Student: The target is a four helix bundle protein from Lentisphaerota: MARKFEEIPVWQKARELCRRIYSVTKQKPFCYDRGLVDQITRAAVSVLSNIAEGVERGSTAELLQFLFIAKGSAGEVRAQLYVAEDQNYITNKESEELRNAAQEISYQLSNWIKSLQTPDAPVGPRYNKEKSKSDKIYEENHHFWEEKARKDYEERIKEK

The starting binder is a nanobody: QVQLQESGGGLVQPGGSLRLSCAASGDIDSRFPMGWYRQAPGHQRELVAVKVNERIEIYTESVKGRFTISRDNARKMVYLQMNSLKPEDTAVYYCNARHRYRRSPSDDRYEYWGQGTQVTVSS

In silico complex, binder last:
Amino acid sequence: MARKFEEIPVWQKARELCRRIYSVTKQKPFCYDRGLVDQITRAAVSVLSNIAEGVERGSTAELLQFLFIAKGSAGEVRAQLYVAEDQNYITNKESEELRNAAQEISYQLSNWIKSLQTPDAPVGPRYNKEKSKSDKIYEENHHFWEEKARKDYEERIKEK
Amino acid sequence: QVQLQESGGGLVQPGGSLRLSCAASGDIDSRFPMGWYRQAPGHQRELVAVKVNERIEIYTESVKGRFTISRDNARKMVYLQMNSLKPEDTAVYYCNARHRYRRSPSDDRYEYWGQGTQVTVSS
Repeated sequence: MARKFEEIPVWQKARELCRRIYSVTKQKPFCYDRGLVDQITRAAVSVLSNIAEGVERGSTAELLQFLFIAKGSAGEVRAQLYVAEDQNYITNKESEELRNAAQEISYQLSNWIKSLQTPDAPVGPRYNKEKSKSDKIYEENHHFWEEKARKDYEERIKEK
Repeated sequence: QVQLQESGGGLVQPGGSLRLSCAASGDIDSRFPMGWYRQAPGHQRELVAVKVNERIEIYTESVKGRFTISRDNARKMVYLQMNSLKPEDTAVYYCNARHRYRRSPSDDRYEYWGQGTQVTVSS
């Protein structure tokens, strides 16, 4: 069975974040700020789209590129949610929940990026469809990385 | 809407150096990645180096320590300094840029390519 990006937990979280962003941007008065709506929805779509493209590409270096782009887009969503909160388009509670979701995605992406930069990462070019050592390590440690990201996030929330 | 123009390719002896330049024109956001791919005969195009943003550079393993990517956002330029060149580096080198708008998995309109520049390292 080939691995699909739809089965990857961080992609699923990015999809849910995107759904929630579209939900809040349709509410009045948020929906009237066309500039902010355009920016935040594009950033939210960019998170899941870049994860998917990185998975579909055949090399570790390309996967890293797209994961870094996706992480940057998650940060943009988080920053733009502060703007939406400051304009009273969303409540402080809604803003905090959505920002925490974006931050969890960023943590999982960071952990994935770090795992791809281990000493057993691929050396030289990779042609198309062969799995790298990093892909195999990801598959073997998937649950561990997801659980660690969740725990790290929960610890950060407690410190606030 | 975005055009990329490479320059600086050529013939060089093993151990030599070349500097590739890529000029971007059009509406491209400086926060989004620009980089270099290469394609040798009989091989698929591969990522060489990408400047993801001001802080993050990614290199394929075979060029780490030898190649350096840099970017001049004011001039919309990206450079590839290639040192300690090997015959295995012989390829057509392509500049690549991604527009700041992200695509769905089925939409290719946010990626741009130059026409390529030949780098040949004589054995």

Where do they meet?

Tutor: Mostly along the target's helices. Numbering each chain sequentially, binder CDR2 and framework residues cover target Ala61 to Phe68, CDR1 reaches Ile69 and Glu76, and CDR3 meets Arg42, Glu53, Arg57 and Phe66. All structures and outcomes here are computed predictions, plausible but untested by experiment.

Student: What do the binder replacements R31I and I58D do?

Tutor: Arg31 forms a salt bridge with target Glu76, and Ile58 rests against target Ala61, Leu64, Gln65 and Phe68. The mutant ranks far lower, with no reliable pose. Burying a charge in that greasy patch is probably costly, though the lost bridge may contribute.

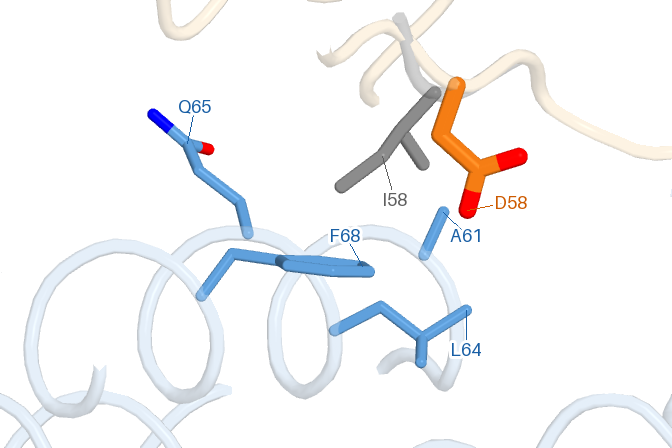
I58D on the earlier pose, with the old side chain gray, the new orange, and target Ala61, Leu64, Gln65 and Phe68 blue. Dashes in these pictures mark polar contacts in a single prediction; the text follows the consensus of the predictions, so the two can differ.

Student: And Y101S with R102I, in CDR3?

Tutor: Tyr101 leans on target Arg42, while Arg102 grazes Ser46 and Asn50. The predicted effect is negative. The binder's placement becomes uncertain, perhaps for want of the aromatic ring.

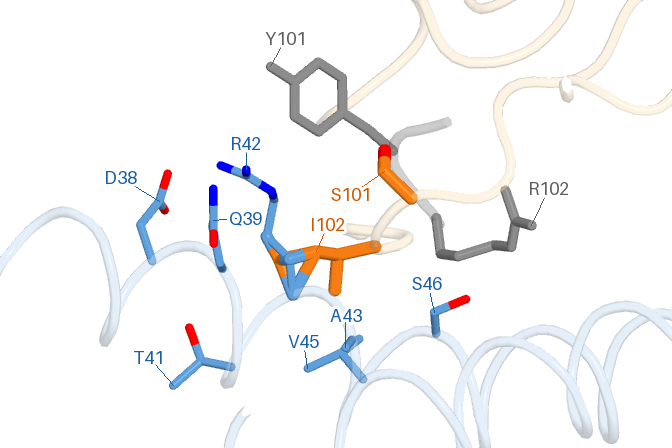
R102I and Y101S near target Arg42, Val45 and Ser46.

Student: What about Y101H with S104D?

Tutor: Besides the tyrosine on target Arg42, this replaces a serine that skims target Ser49. The ranking hardly moves. In a shifted pose, His101 touches Arg42 and hydrogen-bonds to target Glu76, which also pairs with binder Arg100. Another ring seems able to stand in for tyrosine.

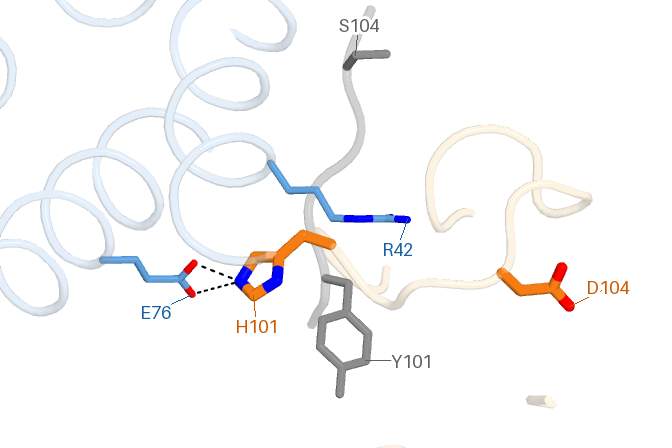
Y101H and S104D near target Arg42 and Glu76, with the old binder laid onto the new pose.

Student: V52S and I58T, in CDR2?

Tutor: Val52 brushes target Gln65, Phe68 and Ile69, beside the patch under binder Ile58. The predicted loss is large, and no dependable pose emerges. Two small polar side chains probably cover this surface poorly.

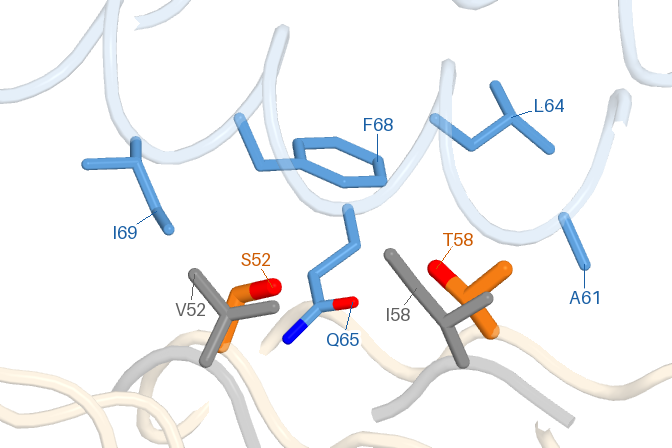
I58T and V52S near target Leu64, Gln65, Phe68 and Ile69.

Student: How do I58L and R98P fare?

Tutor: Ile58 covers that same patch. Arg98, in CDR3, bridges to target Glu53 and lies on Phe66, close to the like-charged Arg57. This mutant ranks far lower and cannot be placed reliably. Proline may distort the loop's base, or leucine may fit badly.

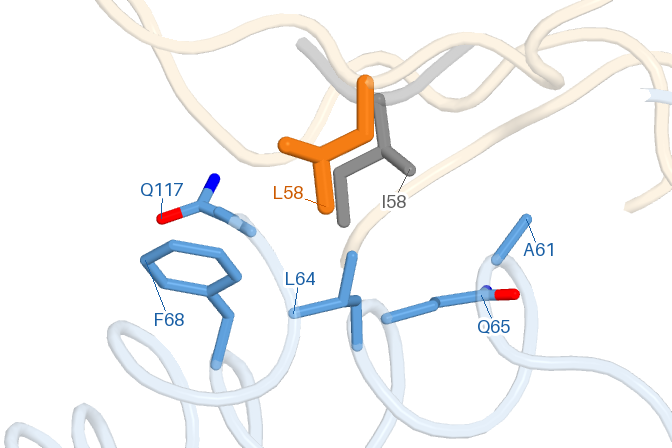
I58L on the earlier pose, near target Ala61, Leu64, Gln65 and Phe68.

Student: R102Q with P105W?

Tutor: Both old contacts are faint: Arg102 with target Ser46 and Asn50, Pro105 with Ser49 and Ala52. The predicted effect is neutral. The pose moves, Trp105 meets target Val45 and binder Arg100 pairs with target Glu76, but Gln102 has no steady partner and binder Tyr101 leaves target Arg42. These changes may cancel.

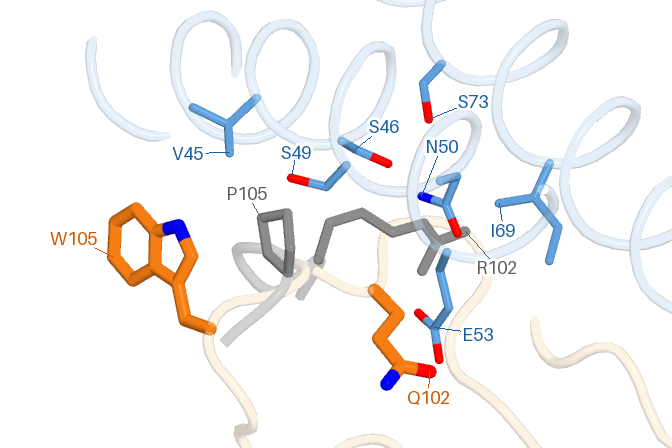
R102Q and P105W near target Val45, Ser46, Ser49 and Asn50.

Student: R98N with R102W?

Tutor: These replace the arginine on target Glu53 and Phe66 and the one grazing Ser46 and Asn50. The predicted effect is strongly negative. With no trustworthy pose, lost contacts at 98 and excess bulk at 102 both remain possible causes.

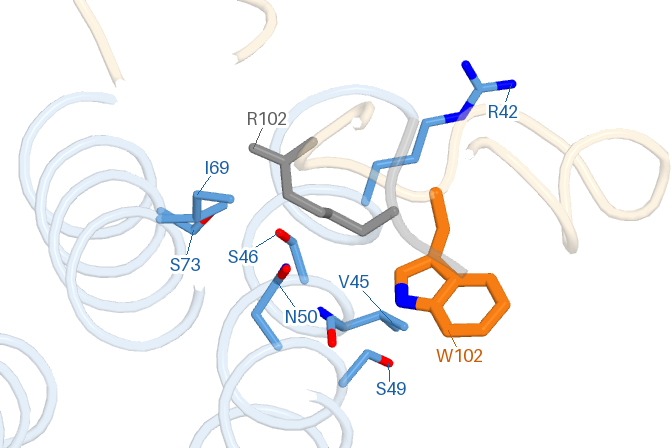
R102W on the earlier pose, near target Ser46, Ser49 and Asn50.

Student: What happens with I56E and R98M?

Tutor: Ile56, in CDR2, lies against target Phe68, and Arg98 against Glu53 and Phe66. A large predicted loss follows, with the pose unresolved. Glutamate is probably a poor partner for a phenyl ring, though methionine may share the blame.

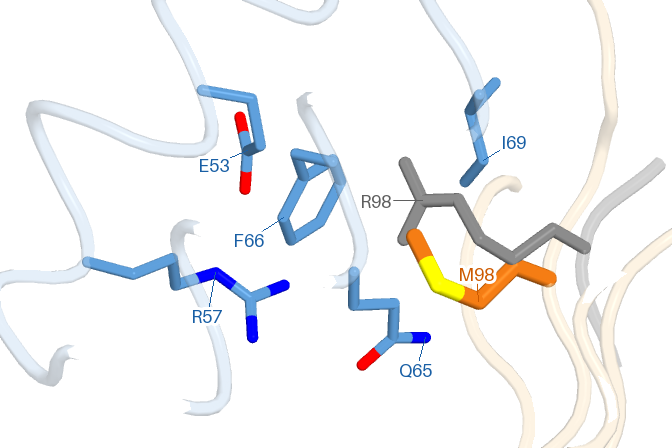
R98M near target Glu53, Arg57 and Phe66.

Student: Y101W with R103L?

Tutor: Tyr101 contacts target Arg42, and Arg103 just reaches Ser49. The mutant ranks about level with the start. Trp101 meets target Gln39 and Arg42 and hydrogen-bonds to Glu76, while Leu103 touches Arg42 and Val45. Why the added contacts bring no gain is unclear.

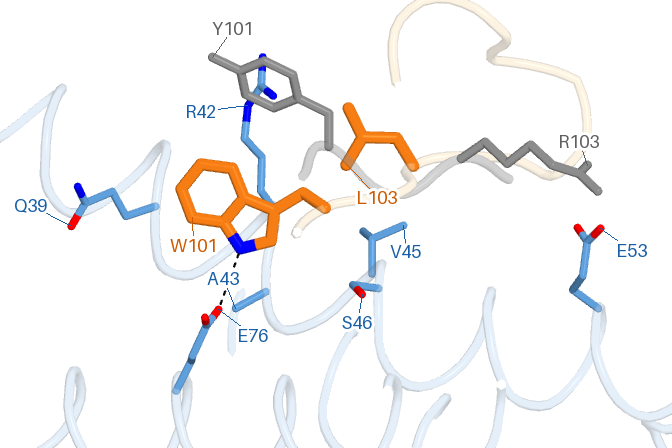
Y101W and R103L near target Gln39, Arg42, Val45 and Glu76.

Student: And Y101W with R98A?

Tutor: Again, Tyr101 starts on target Arg42, and Arg98 on Glu53 and Phe66. This pair ranks far lower and has no convincing pose. Since tryptophan is tolerated alongside R103L, suspicion falls on alanine, probably too short to cover Phe66.

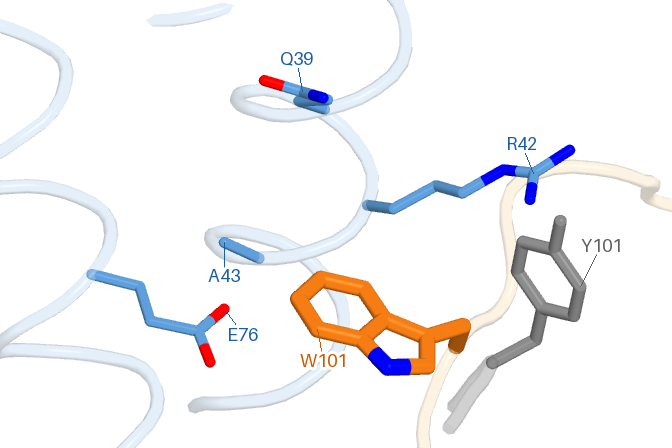
Y101W on the earlier pose, near target Gln39, Arg42, Ala43 and Glu76.

Student: P33V with I58V?

Tutor: Pro33, in CDR1, sits on target Ile69, and Ile58 on the patch around Leu64. This is a predicted gain, and the mutant becomes the current lead. Val33 keeps Ile69, and Val58 keeps target Ala61, Leu64 and Phe68. The pose shifts, breaking binder Tyr37's hydrogen bond to target Glu62 and binder Arg98's bridge to Glu53. Compact hydrophobic residues may seat better, but neither valine can be credited alone.

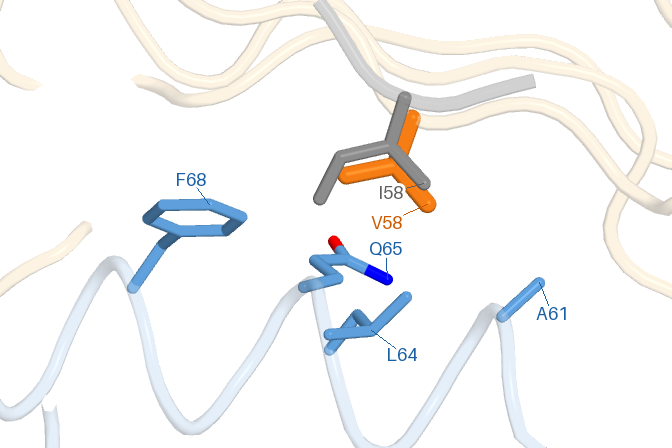
I58V near target Ala61, Leu64, Gln65 and Phe68.

Student: What do R100L and Y101L do to that lead?

Tutor: There, Arg100 bridges to target Glu76, touches Ile69 and has a backbone hydrogen bond with Ser46. Tyr101 lies against target Arg42 and Ala43 and hydrogen-bonds to Glu76. The predicted effect is strongly negative, leaving no reliable pose. Leucine side chains can make neither bond to Glu76, a likely reason.

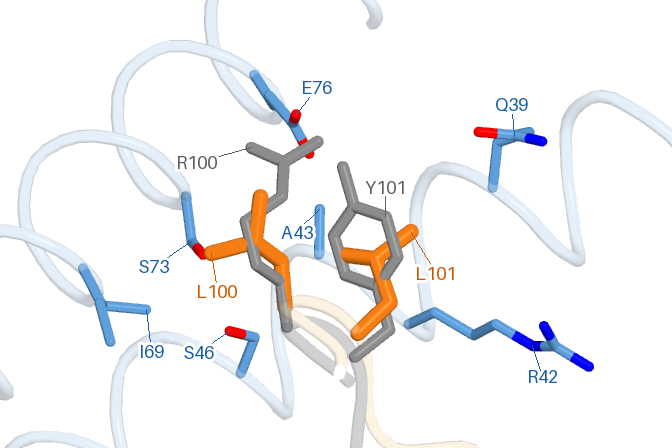
Y101L and R100L near target Arg42, Ser46, Ile69 and Glu76.

Student: R31S with V50G?

Tutor: In the current lead, Arg31 has no steady partner, and Val50 in CDR2 presses on target Gln65. The mutant ranks higher, so both replacements stay. Ser31 only grazes target Lys148, and Gly50 Gln65. However, binder Val33 and Leu47 now reach Gln65 and Tyr37 regains target Glu62, although Val58 leaves target Ala61. Removing bulk may let the neighbours settle closer.

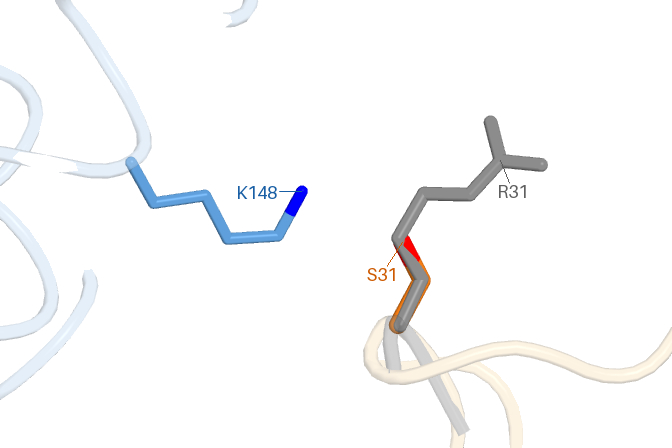
R31S near target Lys148, with the old binder laid onto the new pose.

Student: F32Y with R98L?

Tutor: Phe32, in CDR1, has no stable target contact. Arg98 still lies on target Phe66 near Arg57, without its salt bridge. The predicted effect is positive, making this the current lead. Tyr32 likewise lacks a partner, Leu98 keeps Phe66, and target Arg57 gains bonds from binder Tyr37 and Glu111. Binder Arg100 adds a backbone hydrogen bond with target Asn50. Leucine plausibly preserves packing while removing repulsion, though its effect is not isolated. The earlier replacements at 98, even hydrophobic methionine, have different companions and remove an intact bridge.

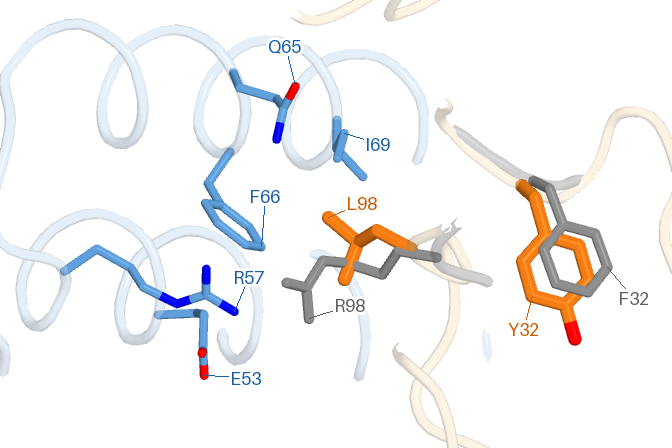
R98L and F32Y near target Glu53, Arg57 and Phe66.

Student: G50V with V52I?

Tutor: Gly50 scarcely reaches target Gln65, while Val52 rests on Gln65 and Phe68. The result is a predicted loss. Both new residues contact Gln65 and Ile52 keeps Phe68, but the pose shifts and binder Val33, Leu47 and Val58 all lose Gln65. The extra bulk probably props them away.

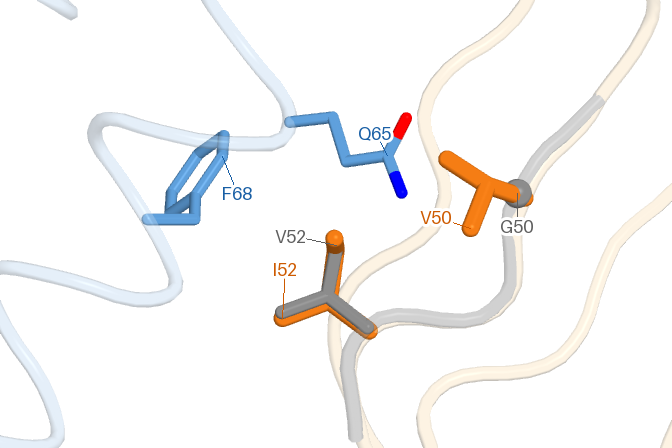
V52I and G50V near target Gln65 and Phe68, with the old binder laid onto the new pose.

Student: Which design is best overall?

Tutor: The one carrying R31S, F32Y, P33V, V50G, I58V and R98L, which ranks far higher than the start and has a confidently predicted interface: QVQLQESGGGLVQPGGSLRLSCAASGDIDSSYVMGWYRQAPGHQRELVAGKVNERIEVYTESVKGRFTISRDNARKMVYLQMNSLKPEDTAVYYCNALHRYRRSPSDDRYEYWGQGTQVTVSS

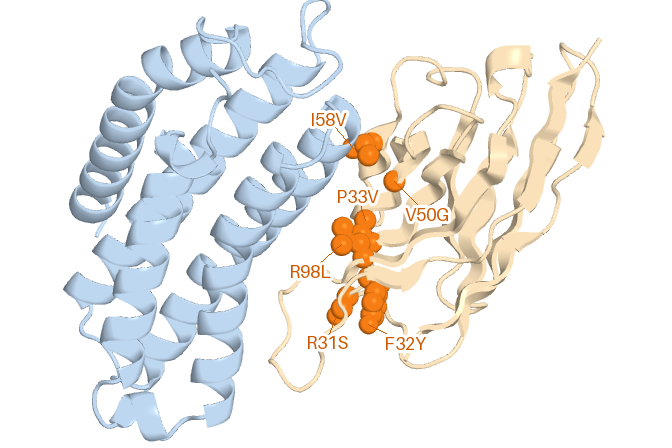
The final complex, with the target pale blue, the binder pale orange, and side chains that differ from the start as orange spheres.

Student: So what does this target want from a binder?

Tutor: The predictions favor modestly sized hydrophobic side chains over target Ala61 to Ile69: binder Val33, Leu47, Val52, Ile56, Val58 and Leu98, with glycine leaving room at 50. Polar bonds surround that core, from binder Tyr37 to target Arg57 and Glu62, Glu111 to Arg57, and Arg102 and Tyr110 to Glu53. They also favor keeping binder Arg100, with its backbone bonds, and a hydrogen-bonding ring at 101 against target Arg42 and Glu76. With the caution that the replacements all come in pairs, they argue against polar or acidic residues at 52, 56 and 58, added bulk at 50 and 52, and replacements at 98 that give up the packing on target Phe66.